# Fitting a minibinder to an arginine-rich topoisomerase surface

Arginine makes an awkward neighbor. Its charged tip wants water or a carboxylate, while its carbon stem can lie against nonpolar groups. This site, on a DNA topoisomerase (ATP-hydrolyzing) from Modestobacter sp. Leaf380, mixed many arginines with hydrophobic side chains across helices and loops, so a binder had to accommodate both charge and grease.

Target sequence: MVFPETEDDRSSTRRRVRQSAPSTMISPMTTPAKTRRRLEQRVYFLSALAQAGDHRAAVLGIVERSADRAAAVTGLRAQFGWEDLQARAVLSQQLEAWAQDRRADVATDLADARAALADLG

Starting minibinder, 90 residues: SLEAFFAFFIDDEDDLERIVEVLEEILDYVDEREKSGEPVSYEELINYIVSLGSEEIGLDPDIARVLLSEYKSPEAIIKALKDFLKKFVQ

Here is the predicted structure of the unmutated complex.
């Protein structure tokens, strides 16, 4: 498990040492814009993960009948209307993500992300 | 795939240019590690991508790690990044 341990990655000095060519004319993304993008990602993916947790038998049935990962993605998209990335995120979870406490965490995190996104405007 | 992930978040040309810059910086990191004789490990590459993406374009670290877990080697990740850049730099 690599959850609890990360290297010292809070800032990259390599970024400051390597200066981009002047031909890049894009301003750095602002902190509010980064916060909005992170929350949008959370709502997008957590909504699919919550739905998968609420429909575990259907998800399992599709996966079990699928010849490979691509077929499972196609079946999940057809059944739930998910986009490719949402279906792939569902398939990449470990089975323990379907435990009651983990599903409750997903529901809470989703509600929190939606509320935070609404507060940004 | 990583291509689908980054394309999903591109609303305009400014988003594309920011993503291109981040990916170029990741590949420069890989090249510098090769030149130093210490090639980047799988976990080091993932940590760098997650850290830089979070800092520069608001990538959610947890979601990024889930999507990167589909790739089973640093070479697979590097190839996916290079394939994305070919589509949008050329």
């Amino acid at each position: 498990m690599v959850f609890p341990e990360t290297e010292d990655d809070r800032s990259s000095t390599r970024r400051r040492v390597r200066q981009s060519a002047p031909s890049t004319m894009i301003s750095p993304m602002t902190t509010p814009a980064k916060t909005r993008r992170r929350l949008e990602q959370r709502v997008y993916f957590l909504s699919a993960l919550a739905q998968a947790g609420d429909h575990r038998a259907a998800v399992l049935g599709i996966v079990e009948r699928s010849a490979d990962r691509a077929a499972a993605v196609t079946g999940l998209r057809a059944q739930f209307g998910w986009e490719d990335l949402q279906a792939r995120a569902v398939l990449s979870q470990q089975l323990e993500a379907w435990a009651q406490d983990r599903r409750a965490d997903v529901a809470t995190d989703l509600a929190d992300a939606r509320a935070a996104l609404a507060d940004l405007g | 795939s990583l291509e689908a992930f980054f394309a999903f978040f591109i609303d305009d040309e400014d988003d594309l240019e920011r993503i291109v810059e981040v990916l170029e910086e990741i590949l420069d990191y890989v090249d510098e590690r090769e030149k130093s004789g210490e090639p980047v490990s799988y976990e080091e590459l993932i940590n760098y991508i997650v850290s830089l993406g979070s800092e520069e374009i608001g990538l959610d670290p947890d979601i990024a790690r889930v999507l990167l877990s589909e790739y089973k080697s640093p070479e697979a990740i590097i190839k996916a990044l290079k394939d994305f850049l070919k589509k949008f730099v050329q």

All structures here were predicted, and every verdict on binding came from evaluating those models, not from measurement. Each mutant was built on, and compared with, the best design up to that point, called the parent sequence.

## Mutant 1: F9Y

Phe9, in the binder's first helix, rested against the target's Gln41. With tyrosine there, the design ranked worse and was dropped. No reliable pose emerged, so the added hydroxyl could not be located, though it may have been hard to accommodate.

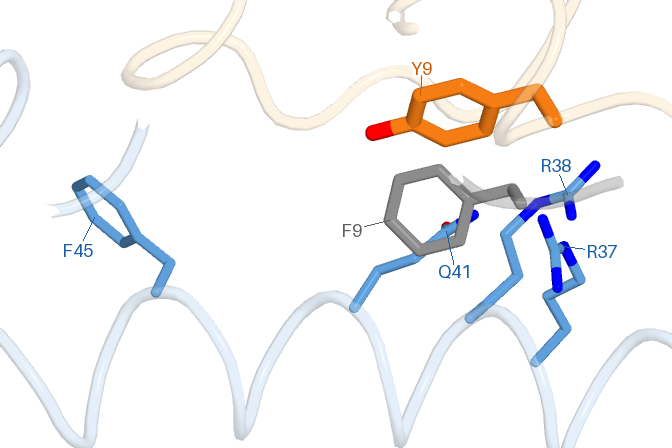
F9Y near target Arg37, Arg38, Gln41 and Phe45, with the old side chain gray, the new one orange and target residues blue, as in all the close-ups. Dashes in these pictures mark polar contacts in a single prediction; a bond that most other predictions lack is treated as absent in the text.

## Mutant 2: L59F

The binder's Leu59, in the loop between its third and fourth helices, only grazed target Arg38 and Gln41. The modelled interface improved, and L59F entered the parent sequence.

Phenylalanine touched the same pair just as lightly. The pose shifted, costing binder Gly58 its backbone hydrogen bond to Gln41 and binder Asp60 its packing on Arg38. These contacts did not explain the gain, though the larger ring may have supported the loop.

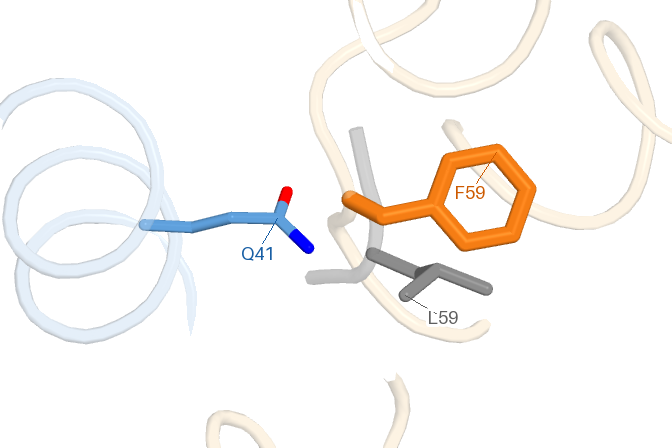
L59F beside target Gln41.

## Mutant 3: F88Y

Phe88, in the binder's fifth helix, had no consistent contact with the target. The ranking was essentially unchanged, and phenylalanine stayed. The pose moved, but tyrosine found no steady partner either, suggesting that a hydroxyl mattered little this far from the interface.

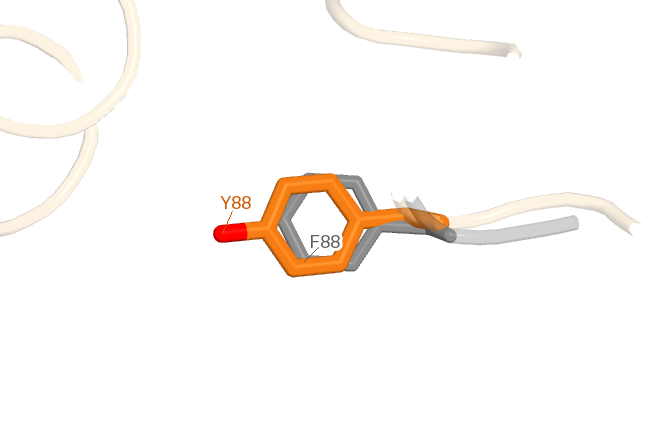
F88Y with the old binder overlaid on the new pose and no target residue close enough to draw.

## Mutant 4: D60E

Binder loop residue Asp60 made a backbone hydrogen bond to target Gln41, and both packed against and formed a salt bridge with target Arg42. Lengthening it was computed to be unfavorable, so the parent sequence stood.

Glutamate kept all these interactions and added packing on target Arg38 in a shifted pose. The contacts offered no clear cause, but the shorter acid may have held the same bridge with less flexibility.

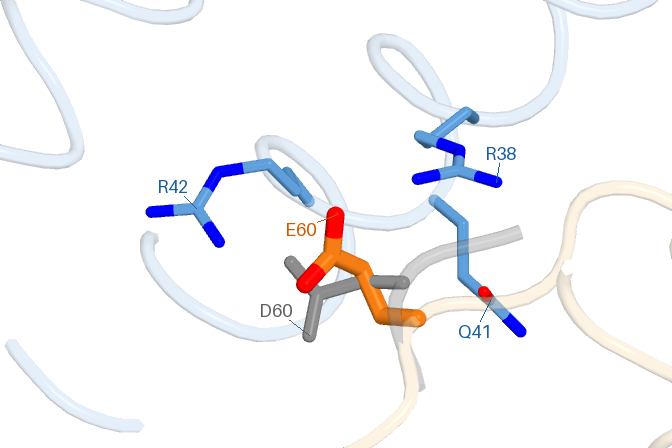
D60E among target Arg38, Gln41 and Arg42.

## Mutant 5: I63L

From the binder's fourth helix, Ile63 leaned on target Arg42 and Phe45. Its isomer ranked far better and was carried forward.

The binder took up a different pose, with Leu63 against target Gln41, Tyr44, Phe45 and Leu85. Leucine branches one carbon farther from the backbone than isoleucine and sits more comfortably in helices. That shape probably let it settle into this largely hydrophobic patch.

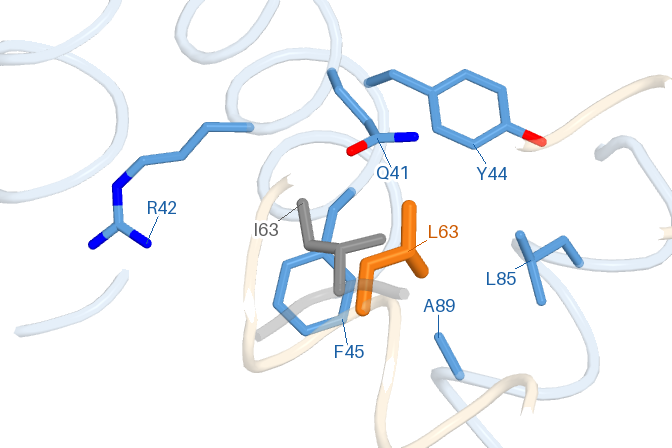
I63L with target Gln41, Arg42, Tyr44, Phe45, Leu85 and Ala89.

## Mutant 6: F9W

In the new pose, binder Phe9 packed against target Arg37, Arg38 and Gln41 and made a backbone hydrogen bond to Arg37. The modelled interface deteriorated sharply with tryptophan, which was discarded.

Trp9 kept the packing but not the hydrogen bond. As the pose shifted, binder Ala4 reached target Leu85, but binder Phe5 lost its hold on Gln41 and Leu85, and Leu63 left target Tyr44. The bulkier ring seemed to have pushed its neighbors out of place.

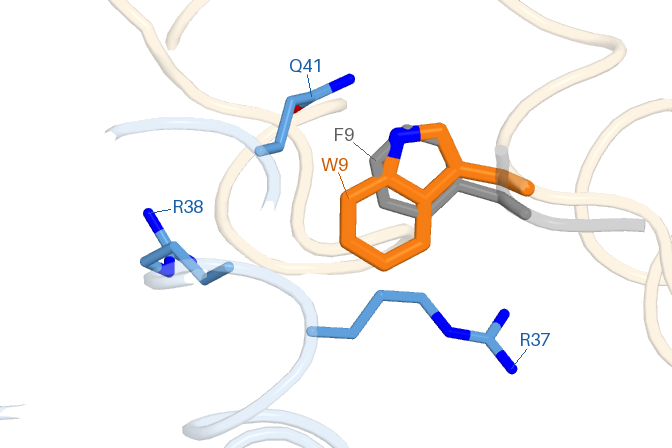
F9W by target Arg37, Arg38 and Gln41, with the old binder overlaid on the new pose.

## Mutant 7: R18Y

Arg18, in the binder's second helix, had no steady target partner at this stage. Tyrosine ranked better and joined the parent sequence.

It lay against Ser27 and Pro28 in a target loop, and a shift in pose brought binder Asp15 and Ile19 onto target Met29. Aromatic rings pack well against proline, which plausibly helped anchor this loop. Removing a positive charge near so basic a target may also have helped.

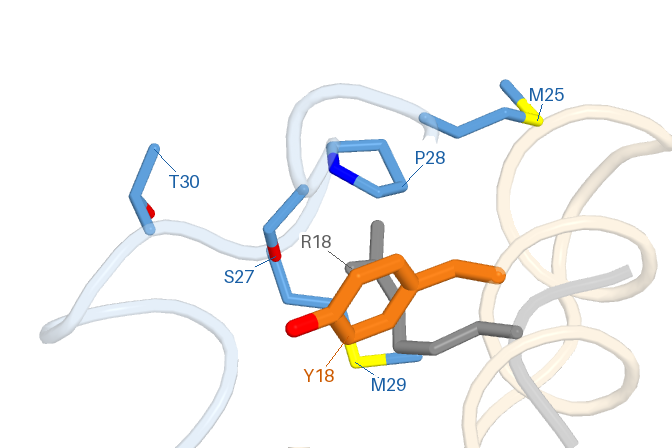
R18Y alongside target Met25, Ser27, Pro28, Met29 and Thr30.

## Mutant 8: F8V + F9I + E56F

In the binder's first helix, Phe8 covered target Glu40, Gln41 and Tyr44, while Phe9 packed on Arg37 and Gln41 and made a backbone hydrogen bond to Arg37. Glu56, in its third helix, brushed target Met29 and Lys34. The combination was computed to be highly unfavorable and was abandoned.

It gave no dependable pose. Trading two rings for smaller, beta-branched side chains could have weakened both the packing and the helix, but no single substitution could be blamed.

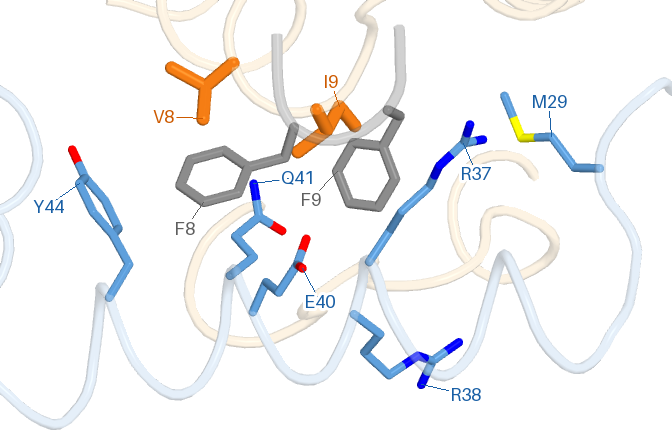
F8V and F9I placed on the earlier design's pose, near target Met29, Arg37, Arg38, Glu40, Gln41 and Tyr44.

## Mutant 9: L67I

Leu67, in the binder's fourth helix, sat against target Leu85. This swap of isomers ranked far worse, and leucine was retained.

Ile67 still touched Leu85, but binder Leu63 no longer did, and binder Gly58 lost a backbone hydrogen bond to target Arg38. Branching next to the backbone probably disturbed the fit of this helix, echoing the preference at position 63.

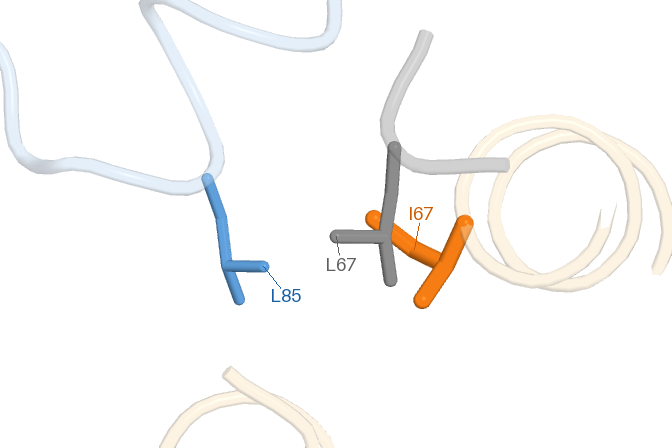
L67I next to target Leu85.

## Mutant 10: D14E

Asp14, in the binder's second helix, packed against target Pro28. Glutamate left the ranking about level and was not adopted. It kept the proline contact, so either acid appeared adequate there, although binder Asp62 lost its salt bridge to target Arg42.

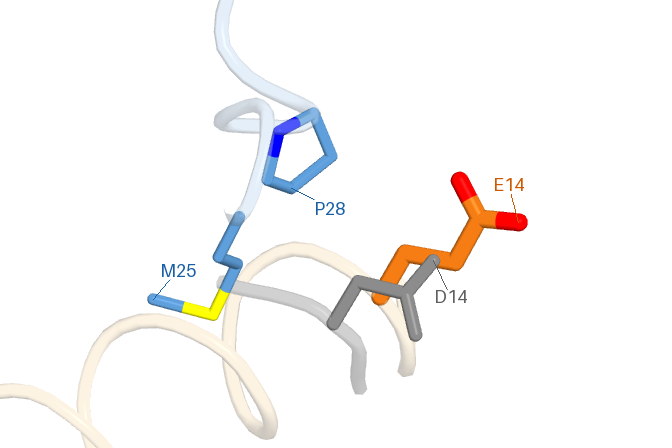
D14E near target Met25 and Pro28.

## Mutant 11: F8H

Binder Phe8 spanned target Glu40, Gln41 and Tyr44. With histidine in its place, the modelled interface deteriorated badly, and the parent sequence was kept.

His8 reached only Gln41. Binder Val66 picked up target Arg88, but the backbone hydrogen bonds from binder Phe5 to Gln41 and Gly58 to Arg38 disappeared. The smaller, more polar ring apparently gave up the Tyr44 contact without finding a replacement.

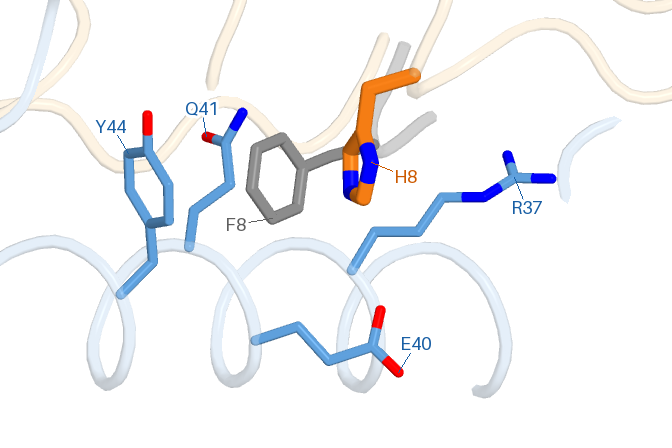
F8H with target Arg37, Glu40, Gln41 and Tyr44.

## Mutant 12: F59N

The binder's Phe59 made only glancing contact with target Arg38 and Gln41. Asparagine ranked much worse and was rejected.

No trustworthy pose was found. Together with the earlier advantage of phenylalanine over leucine, this suggested that hydrophobic bulk here helped organize the binder's loop, even with little direct contact.

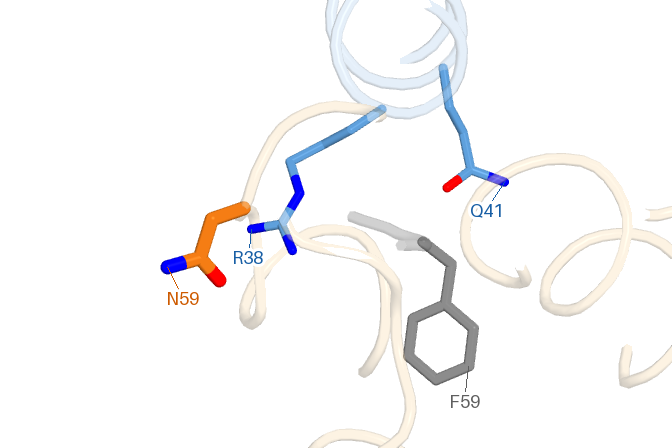
F59N placed on the earlier design's pose, beside target Arg38 and Gln41.

## Mutant 13: L63N

Binder Leu63 nestled among target Gln41, Tyr44, Phe45 and Leu85. The substitution was computed to be strongly unfavorable, so leucine remained.

Asn63 held on to Phe45 alone. Binder Ser54 and Gly58 lost backbone hydrogen bonds to target Arg38, and Asp60 stopped packing on Gln41. Asparagine branches like leucine, but its amide is costly to bury, so this position seemed to need nonpolar character as well as shape.

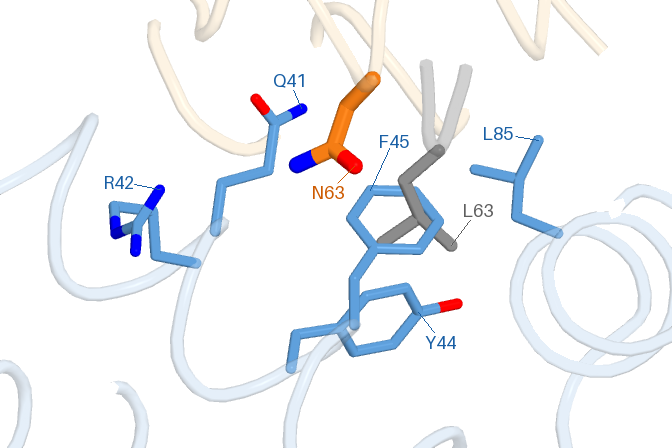
L63N amid target Gln41, Arg42, Tyr44, Phe45 and Leu85.

## Mutant 14: D62V

Asp62, in the binder's fourth helix, formed a salt bridge with target Arg42 and packed on Phe45. Valine ranked far below the parent sequence and went no further.

Val62 had no steady target contact. In the shifted pose, binder Tyr18 gained target Met29, but Phe9 and Asp15 lost their bonds to target Arg37, and Asp14 left Pro28. Removing the charge beside Arg42 was a likely cause, though Mutant 10 had lost that bridge harmlessly, so valine's branched shape may also have counted.

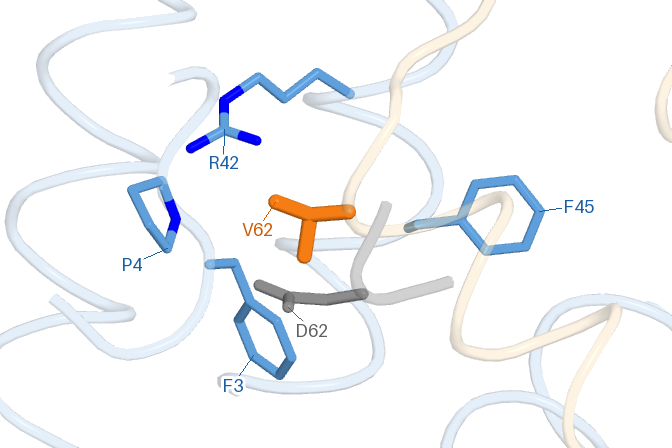
D62V with target Phe3, Pro4, Arg42 and Phe45.

## Mutant 15: E17L

Glu17, in the binder's second helix, touched target Met25. Leucine made no appreciable difference to the ranking, and glutamate stayed. The pose shifted and Leu17 found no lasting partner, which suggested that the original contact was dispensable.

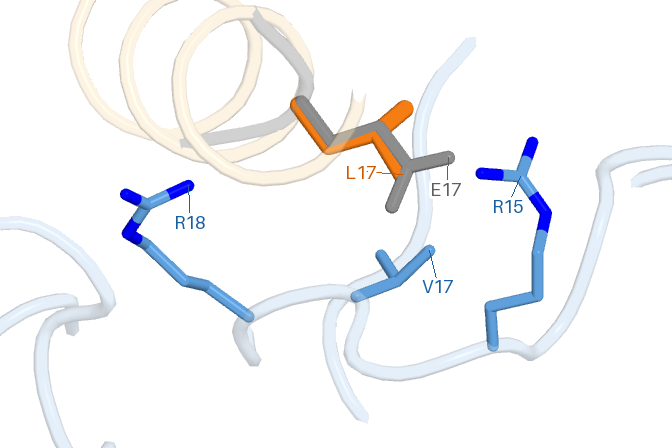
E17L near target Arg15, Val17 and Arg18, with the old binder overlaid on the new pose.

## Mutant 16: F8R + D15E + E25V

Binder Phe8 packed on target Glu40, Gln41 and Tyr44. In the binder's second helix, Asp15 touched target Met29 and formed a salt bridge with Arg37, while Glu25 had no steady contact. The modelled interface improved, and all three substitutions were kept.

Arg8 stayed against Tyr44 and reached target Glu83 to make a salt bridge. Glu15 preserved its predecessor's contacts and added target Pro28, while Val25 merely skimmed target Ser20, Ala21 and Pro22. Elsewhere, binder Phe9 gained Tyr44, Ile10 gained Arg37 and Tyr18 gained Met29, although Phe5 left Gln41 and Phe9 stopped packing on Arg37.

Unlike histidine, arginine may have been long enough to cover Tyr44 and find a charged partner too. The substitutions arrived together, however, so none could take the credit alone.

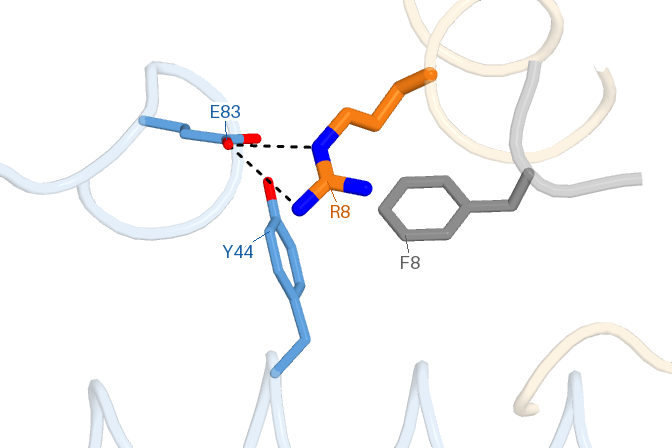
F8R with target Tyr44 and Glu83, the old binder overlaid on the new pose.

## Mutant 17: F9L + Y18W + E56D

Binder Phe9 lay against target Gln41 and Tyr44, Tyr18 against target Met25, Ser27, Pro28 and Met29, and Glu56 against target Ala21. This set ranked far worse and was set aside.

Leu9 exchanged Tyr44 for packing and a backbone hydrogen bond at target Arg37, Trp18 lost Ser27, and Asp56 only grazed target Met29 and Lys34. Binder Phe5 regained Gln41, but packing by Arg8 on Glu83, Ile10 on Arg37 and Glu21 on Met25 disappeared. Several small misfits may have added up, though their shares could not be separated.

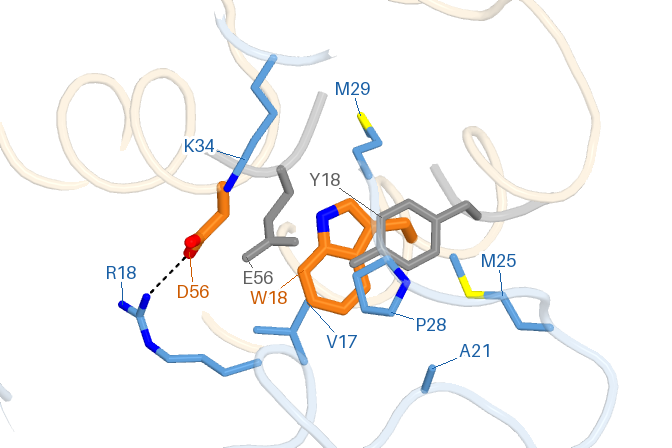
Y18W and E56D with target Val17, Arg18, Ala21, Met25, Pro28, Met29 and Lys34.

## What the predictions favor

Mutant 16 was the best design overall, carrying F8R + D15E + R18Y + E25V + L59F + I63L. It ranked far better than the starting minibinder, and its interface was predicted with confidence.

Final sequence: SLEAFFARFIDDEDELEYIVEVLEVILDYVDEREKSGEPVSYEELINYIVSLGSEEIGFDPDLARVLLSEYKSPEAIIKALKDFLKKFVQ

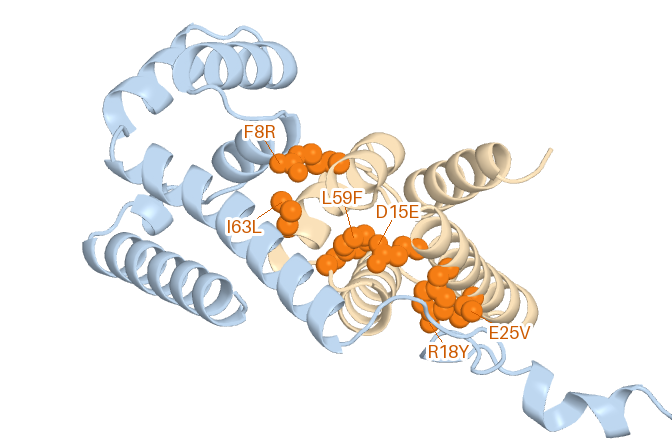
The whole final complex, with the target pale blue, the binder pale orange and side chains that differ from the start shown as orange spheres.

The predictions favored a hydrophobic center, with leucine at binder position 63 against target Gln41, Tyr44, Phe45 and Leu85, and another at 67 against Leu85. Phenylalanine was preferred at binder positions 9 and 59, both beside Gln41, and tyrosine at 18 suited the target loop from Met25 to Met29. Binder position 8 fared best with side chains that reached Tyr44, either phenylalanine or, alongside two other substitutions, an arginine paired with Glu83.

Around that center, the best model met the target's arginines with acids: binder Asp60 and Asp62 at Arg42, Glu15 at Arg37, and the untested Glu70 at Arg69 and Arg88. The substitutions tried at binder positions 14, 17 and 88 mattered little.

The models argued against isoleucine at binder positions 63 and 67, asparagine at 59 and 63, histidine at 8, larger aromatics at 9, a longer acid at 60 and valine at 62. The best predicted fit to this target came from precisely shaped nonpolar side chains, bordered by carboxylates within reach of its arginines.